The target was an HTH crp-type domain-containing protein from Gammaproteobacteria.

Target sequence: MIALLEDVTFSAIDTRLSKVLLAEESGIITLTHQELATKLGSAREVISRHLKRFEAYGWVSLNRGTVTLLDTEALGKIADKH

Starting antibody Fv, numbered sequentially along each chain: VH: DVQLVESGGGLVQPGGSLRLSCTVSGITISDDPITWVRQAPGKGLEYIGYIGPIGNARYADSVKGRFTISKDTSKNTVYLQMNSLRAEDTAVYYCARFVTSKTYLDLWGQGTLVTVSS VL: DIQMTQSPSTLSASVGDRVTITCQSSQNISNNILLSWYQQKPGKAPKLLIYWISSLASGVPSRFSGSGSGTEFTLTISSLQPDDFATYYCAGLHKNPSWTFGQGTKLEIK

Co-folded model of the target and the binder:
Amino acid sequence: MIALLEDVTFSAIDTRLSKVLLAEESGIITLTHQELATKLGSAREVISRHLKRFEAYGWVSLNRGTVTLLDTEALGKIADKH
Amino acid sequence: DVQLVESGGGLVQPGGSLRLSCTVSGITISDDPITWVRQAPGKGLEYIGYIGPIGNARYADSVKGRFTISKDTSKNTVYLQMNSLRAEDTAVYYCARFVTSKTYLDLWGQGTLVTVSS
Amino acid sequence: DIQMTQSPSTLSASVGDRVTITCQSSQNISNNILLSWYQQKPGKAPKLLIYWISSLASGVPSRFSGSGSGTEFTLTISSLQPDDFATYYCAGLHKNPSWTFGQGTKLEIK
């Protein structure tokens, strides 16, 4: 059995971002990256980088000015870390 | 010029096990999730599961607990380990590339046939 | 669980006809990026046809179109060609991620 290699370091921003994303019951977040950054007390480019990493993991899709949640189980685990 | 090639299908008895492989060829290691979809003879398509770039695997309820998806990035290969096989698992098994930003399956292998028969 | 139901299950048509295939989901598809259509010919793997409800995949002829919203989606072929006789599947993607395919619509020559 080939073991899963999951060697990812997550920051407090990842936790807070995951919580904000999961709060949207529809799974569709129409907030811009700037609006998310303002909500999280961060810079837009930091939020964009974290969102692109989530997309690279297959957890979200970034399309048409929205964030669409895909793997909500994975996001929930990150959100639970506080 | 990326291709997906499934292998490892064959005839197996109920309760048996079989491992399928999905090899990415044509030069570049794909960072996209790989999805397994099966099709029983004369039937439609059924999602089985996927494995993401960092190894997170998810499964359809019909196979959860019996099937395991893993990958070996050094060999550009995704595996489907099938245990406790039943007659209902008889199907052609496809692997397909999931393009996360587009939410579709754009590249499919040719499929490999698994027959579970006593 | 989301279920996708296609109608009709089988459709007989002639070259040149306009045909429409319907896909209905048991729950609202609220984001347009979650619905796609696939074409499959006997003995071959499925081929992506339409994504995001209405966008044509690369190399797909313009006679194919998709539309819909909410729980009802359609695939239309405006002037049927011999190459279009195949089985068509809609597919919905939902959370944690999981695909559900319609049962398929077989398009046959009349």

All structures and binding outcomes described here were computed, and none was measured in an assay.

In the first trial, heavy R58F/light N31G gave a much weaker predicted binder than the starting design, which served as the template until improved upon. Heavy Arg58, in CDR-H2, had formed salt bridges with target Asp71 and Glu73, while light Asn31, in CDR-L1, had touched target Ile28 and hydrogen-bonded to Thr68. Neither replacement could supply those polar side-chain interactions, and the variant could not be placed reliably.

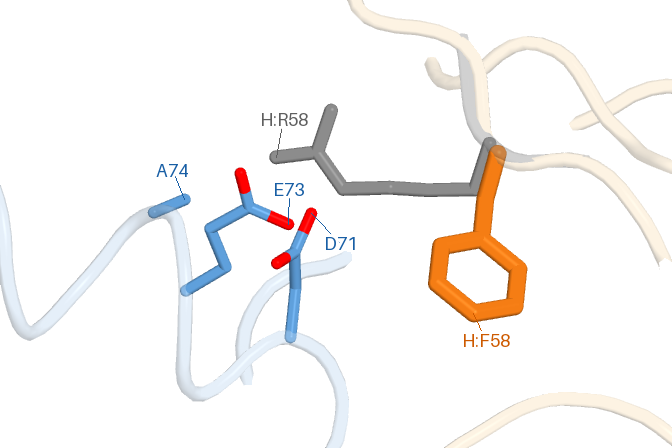
Heavy R58F overlaid on the template pose near target Asp71, Glu73 and Ala74, with the old side chain gray, the new one orange and target residues blue. Each close-up shows one of several predicted models, with close polar atoms joined by dashes; the text goes by what most predictions agree on, which may be fewer bonds.

The predicted affinity of heavy R58F/light I33Q sank far below the template's. Besides removing the arginine, this pair put a polar amide in place of the CDR-L1 isoleucine that had rested against target Thr68. The binding mode was uncertain, and the two effects could not be separated.

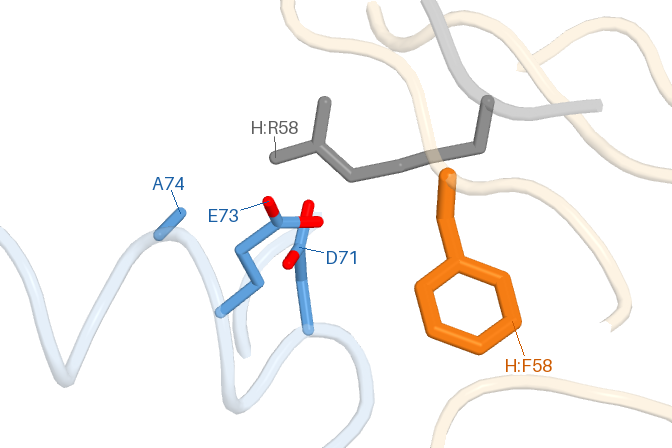
Heavy R58F with target Asp71, Glu73 and Ala74.

For heavy R58F alone, modelled affinity declined steeply, again without a dependable pose. This mutation was therefore sufficient for a large loss, presumably because a neutral aromatic ring could not pair with the carboxylates of target Asp71 and Glu73.

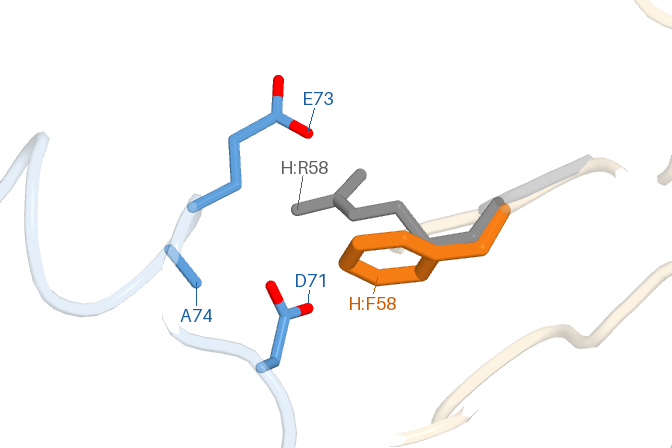
Heavy R58F overlaid on the template pose near target Asp71, Glu73 and Ala74.

Under heavy F98R/light N32F, computed affinity went down sharply. Heavy Phe98, in CDR-H3, had lain against target Leu70, whereas light Asn32 had no persistent contact. No reliable complex emerged. Placing a charge against the leucine was a plausible cause, although neither mutation was isolated.

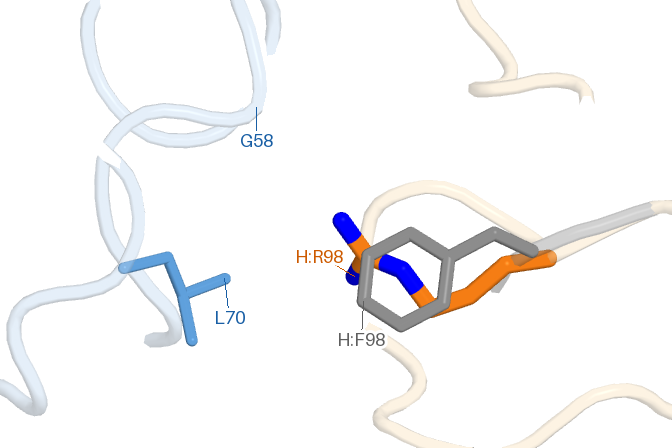
Heavy F98R overlaid on the template pose near target Gly58 and Leu70.

Heavy R58F/S101Y was a far weaker predicted binder, with an unresolved pose. The backbone of heavy Ser101, in CDR-H3, had hydrogen-bonded to target strand residues Ser61 and Asn63. Because R58F was so damaging alone, the trial revealed little about tyrosine at 101.

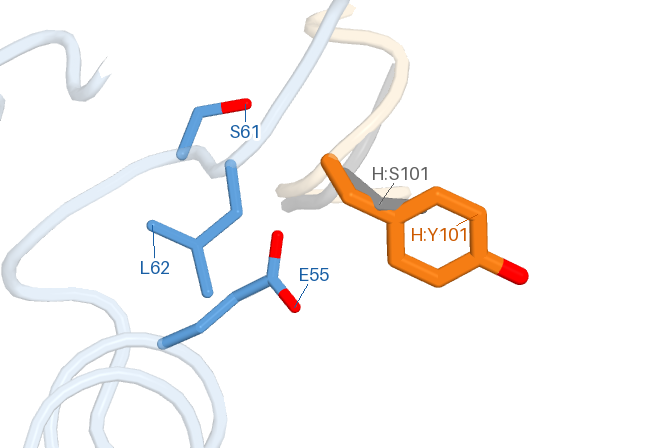
Heavy S101Y overlaid on the template pose near target Glu55, Ser61 and Leu62.

The predicted affinity of heavy T100V/light S30Y rose above the template's. Heavy Val100 kept threonine's backbone hydrogen bond to target Ser61 and, with a methyl replacing the hydroxyl, added packing against Gly58 and Ser61. Light Ser30 had only grazed target Ser26 and Ile28, whereas tyrosine covered the Ser26–Ile28 loop and hydrogen-bonded to the Leu69 backbone. Heavy Pro53 also reached target Gly58, while light Lys95 lost its bond to the target Glu25 backbone. Either mutation could have driven the gain, and both entered the template.

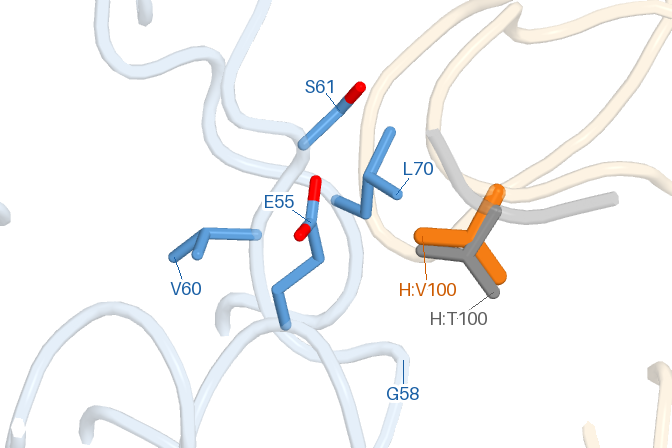
Heavy T100V with target Glu55, Gly58, Val60, Ser61 and Leu70.

For heavy T28S/light N31D, expected affinity declined greatly and the pose became uncertain. Neither heavy Thr28, in CDR-H1, nor light Asn31 consistently touched the target in the updated template, so the contacts did not explain the loss.

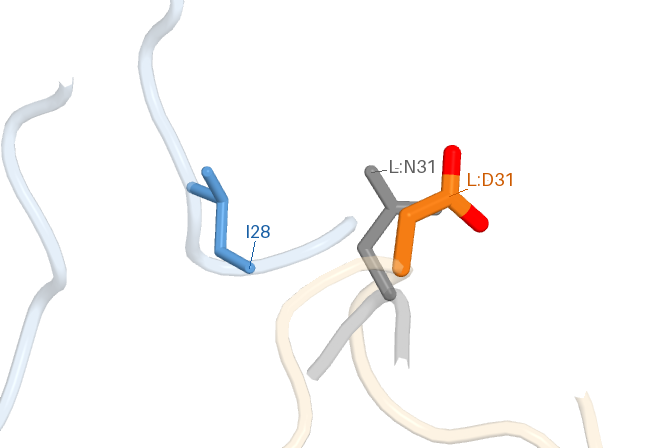
Light N31D overlaid on the template pose near target Ile28.

Under heavy P53L, predicted affinity fell substantially. The CDR-H2 proline had sat against target Tyr57 and Gly58, at the end of a helix, and the variant had no well-defined placement. Leucine may have been too bulky there, or the loop may have needed proline's rigidity.

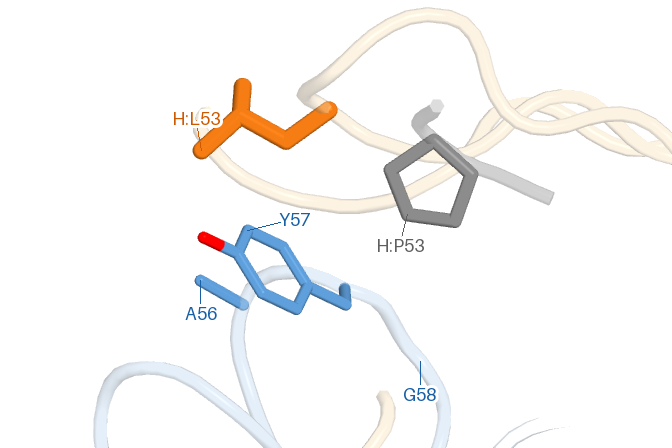
Heavy P53L with target Ala56, Tyr57 and Gly58.

Heavy R58K/V100Y was modelled as a much weaker binder, without a trustworthy pose. Lysine retained the charge but not the broad guanidinium group that had engaged target Asp71 and Glu73. Tyrosine added considerable bulk where valine had fitted against target Gly58 and Ser61. Either change could have been responsible.

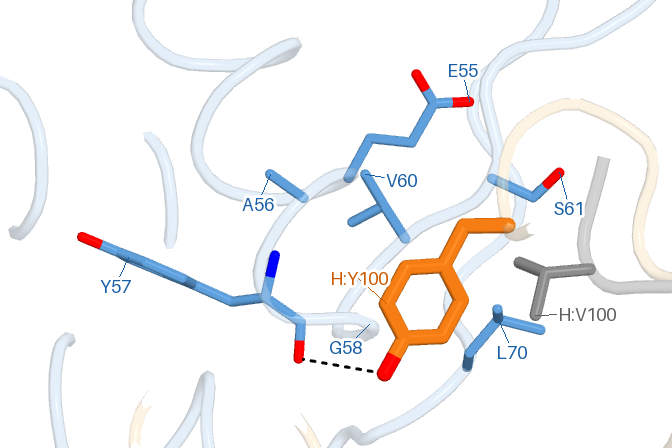
Heavy V100Y with target Glu55, Ala56, Tyr57, Gly58, Val60, Ser61 and Leu70.

The computed affinity of heavy N56P/T103A dropped below the template's. Proline, lacking a hydrogen-bond donor, lost the bond from heavy Asn56 to target Asp71. At heavy 103, marginal contact with target Ser61 and Leu70 shrank to Leu70 alone. Light Tyr30 gained contact with target Thr72, but heavy Pro53, heavy Arg58 and light Asn96 each lost an interaction, suggesting a wider disturbance.

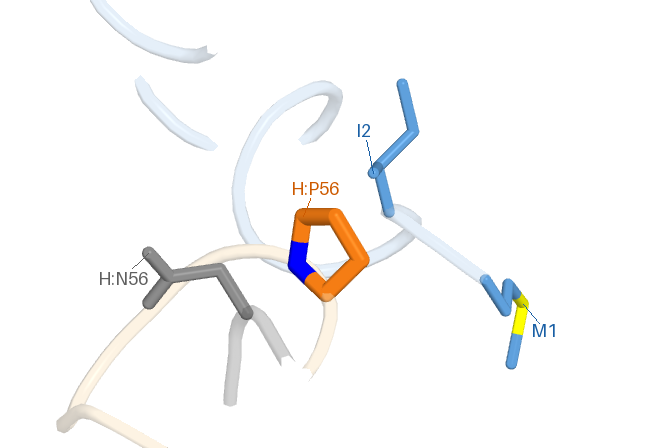
Heavy N56P with target Met1 and Ile2, the template binder overlaid on the variant's pose.

For heavy V100H, predicted affinity declined markedly. Histidine kept the backbone bond to target Ser61 and the Gly58 contact, gave up packing against Ser61, and reached Glu55, hydrogen-bonding to its backbone. These contacts did not account for so large a loss, though the larger, polar ring may have fitted poorly.

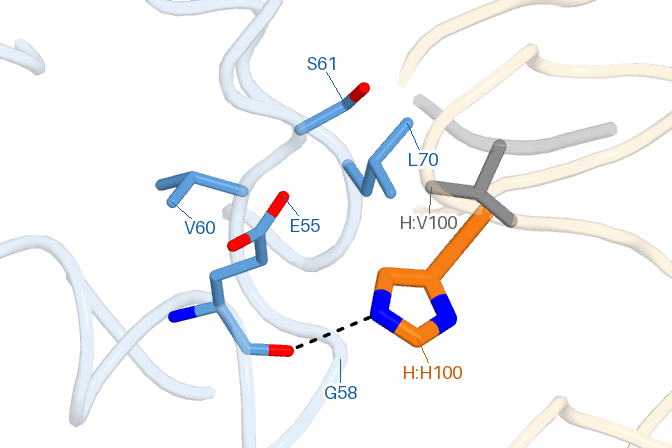
Heavy V100H with target Glu55, Gly58, Val60, Ser61 and Leu70.

Under light Y30N/N31D, modelled affinity went down heavily. Light Asn30 touched only target Ile28, forfeiting tyrosine's contacts with Ser26 and Gly27 and its bond to the Leu69 backbone. Light 31 remained without stable contact, and heavy Pro53 lost target Gly58. Tyrosine's reach probably mattered, but N31D had also accompanied an earlier large loss.

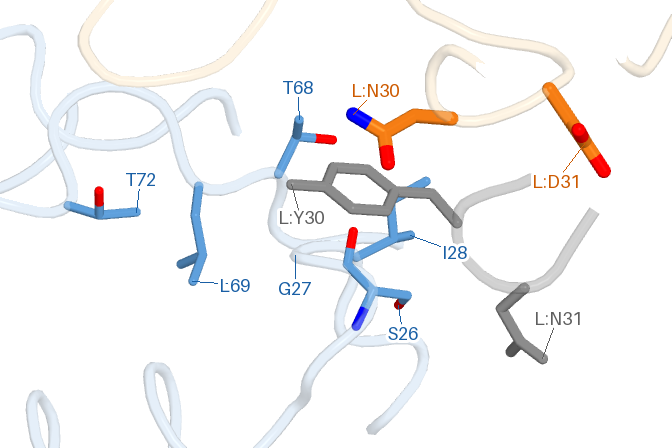
Light Y30N/N31D with target Ser26, Gly27, Ile28, Thr68, Leu69 and Thr72.

Heavy V100M gave a weaker predicted binder. Methionine preserved the backbone bond to target Ser61 and the Gly58 contact but shifted its other packing from Ser61 to Leu70. Light Asn31 gained a backbone bond to target Ser26, while heavy Ser101 lost its bond to Ser61 and light Pro97 its contact with Asp71. Together with histidine, this suggested that heavy 100 needed compactness more than hydrophobicity alone.

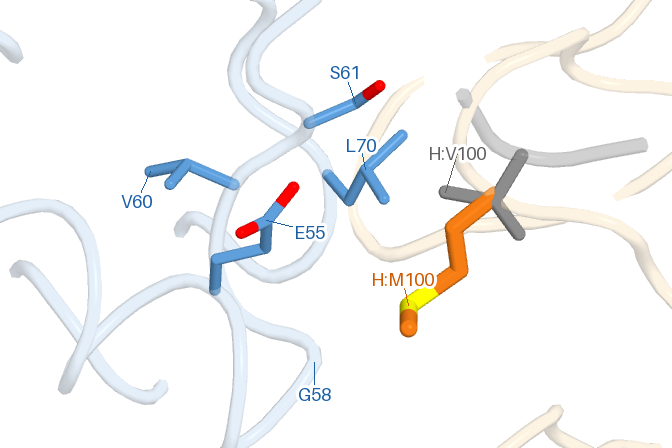
Heavy V100M with target Glu55, Gly58, Val60, Ser61 and Leu70.

The expected affinity of light L93N sank well below the template's, and no convincing pose was found. This CDR-L3 leucine had only brushed target Leu70, too little contact to explain the result. It may have supported the loop or the nonpolar surroundings of Leu70.

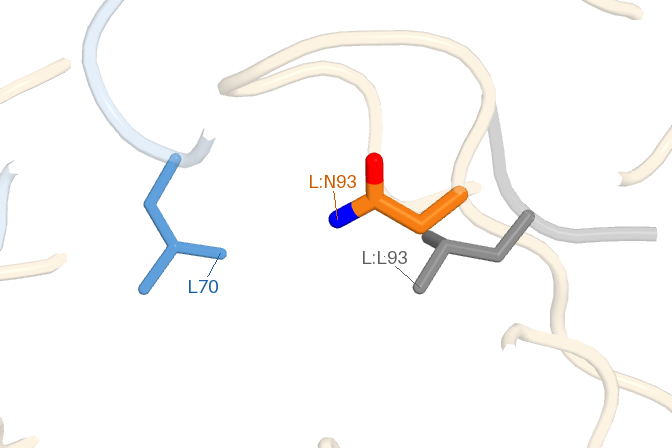
Light L93N with target Leu70.

For light N96R, computed affinity declined severely, leaving the binding mode undetermined. Light Asn96, in CDR-L3, had made a backbone-to-backbone hydrogen bond with target Leu70, bonded to the Thr72 and Glu73 backbones, and also engaged the Thr72 side chain. Despite the acidic residues nearby, arginine was probably too long to reproduce this network at the start of a target helix.

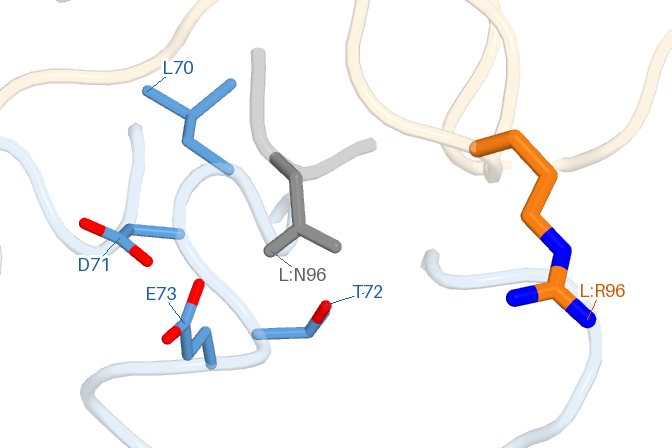
Light N96R overlaid on the template pose near target Leu70, Asp71, Thr72 and Glu73.

Under heavy R58G/T103D, predicted affinity went down drastically and no pose was well supported. Glycine eliminated the salt bridges to target Asp71 and Glu73, while aspartate introduced a charge near target Ser61 and Leu70. The missing arginine was a likely cause, leaving the contribution of T103D unknown.

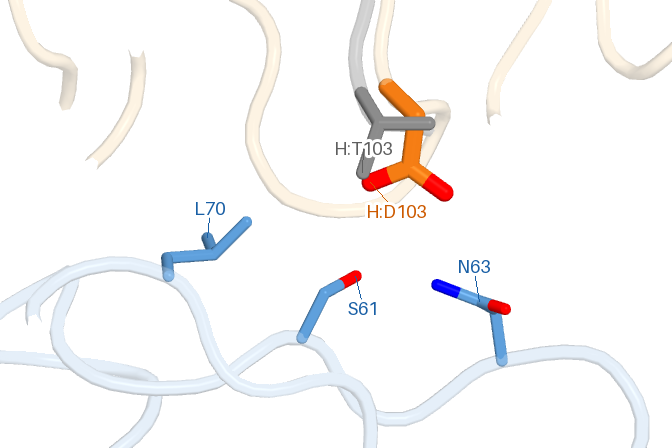
Heavy T103D overlaid on the template pose near target Ser61, Asn63 and Leu70.

Heavy S101T was a stronger predicted binder and became the template. Serine's backbone had by then bonded only to target Ser61, and threonine restored the bond to Asn63, although light Tyr30 lost contact with target Ser26. Since the added bond involved the main chain, threonine may have acted by positioning CDR-H3 better along the target strand.

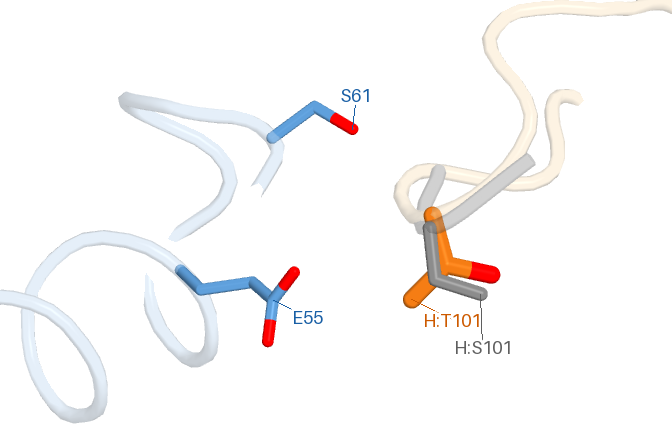
Heavy S101T with target Glu55 and Ser61.

The modelled affinity of heavy T101H/light N31G rose above the template's. Histidine retained both backbone bonds, added hydrogen bonds to target Glu55 and the Leu62 backbone, and leaned against Asn63. Light Gly31 only skimmed target Ser26 and Ile28, where asparagine had packed against Ile28, and light Ile33 gained contact with target Arg64. The imidazole's polar contacts offered a plausible explanation, but glycine could also have helped by relaxing CDR-L1. Both mutations were kept.

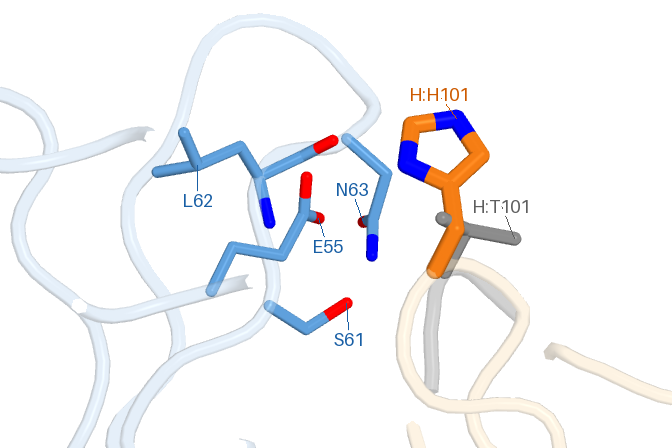
Heavy T101H with target Glu55, Ser61, Leu62 and Asn63.

The best design thus carried heavy T100V/S101H and light S30Y/N31G. It was predicted to bind far better than the starting design, with a confidently modelled interface.

Final sequence: VH: DVQLVESGGGLVQPGGSLRLSCTVSGITISDDPITWVRQAPGKGLEYIGYIGPIGNARYADSVKGRFTISKDTSKNTVYLQMNSLRAEDTAVYYCARFVVHKTYLDLWGQGTLVTVSS VL: DIQMTQSPSTLSASVGDRVTITCQSSQNIYGNILLSWYQQKPGKAPKLLIYWISSLASGVPSRFSGSGSGTEFTLTISSLQPDDFATYYCAGLHKNPSWTFGQGTKLEIK

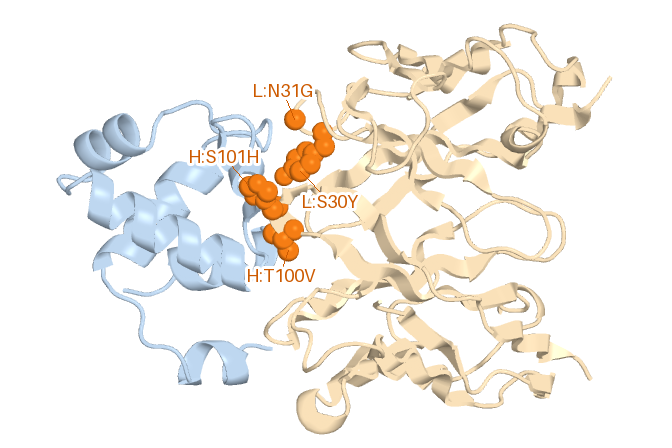
The final complex, with the target pale blue, the binder pale orange and side chains differing from the start shown as orange spheres.

Overall, the predictions favored a binder that held the target's Leu70–Glu73 segment with arginine at heavy 58 and a short amide at light 96. Heavy Asn56 added a hydrogen bond to target Asp71, while heavy Phe98 and light Pro97 provided nonpolar cover for Leu70. Along the target's Ser61–Asn63 strand, they favored backbone pairing with CDR-H3, using a compact residue such as valine at heavy 100 and threonine or, in the best design, histidine at heavy 101. Heavy Pro53 and Ile54 covered target Tyr57–Trp59, and light Ile33 and Trp52 met target Arg64. Tyrosine at light 30, accompanied by glycine at 31, spanned target Gly27 and the Leu69 backbone.

The predictions most clearly disfavored phenylalanine at heavy 58, leucine at heavy 53, histidine or methionine at heavy 100, asparagine at light 93 and arginine at light 96. Other replacements of heavy Arg58, proline at heavy 56, arginine at heavy 98 and aspartate at light 31 also appeared unfavorable, but were examined only in combination.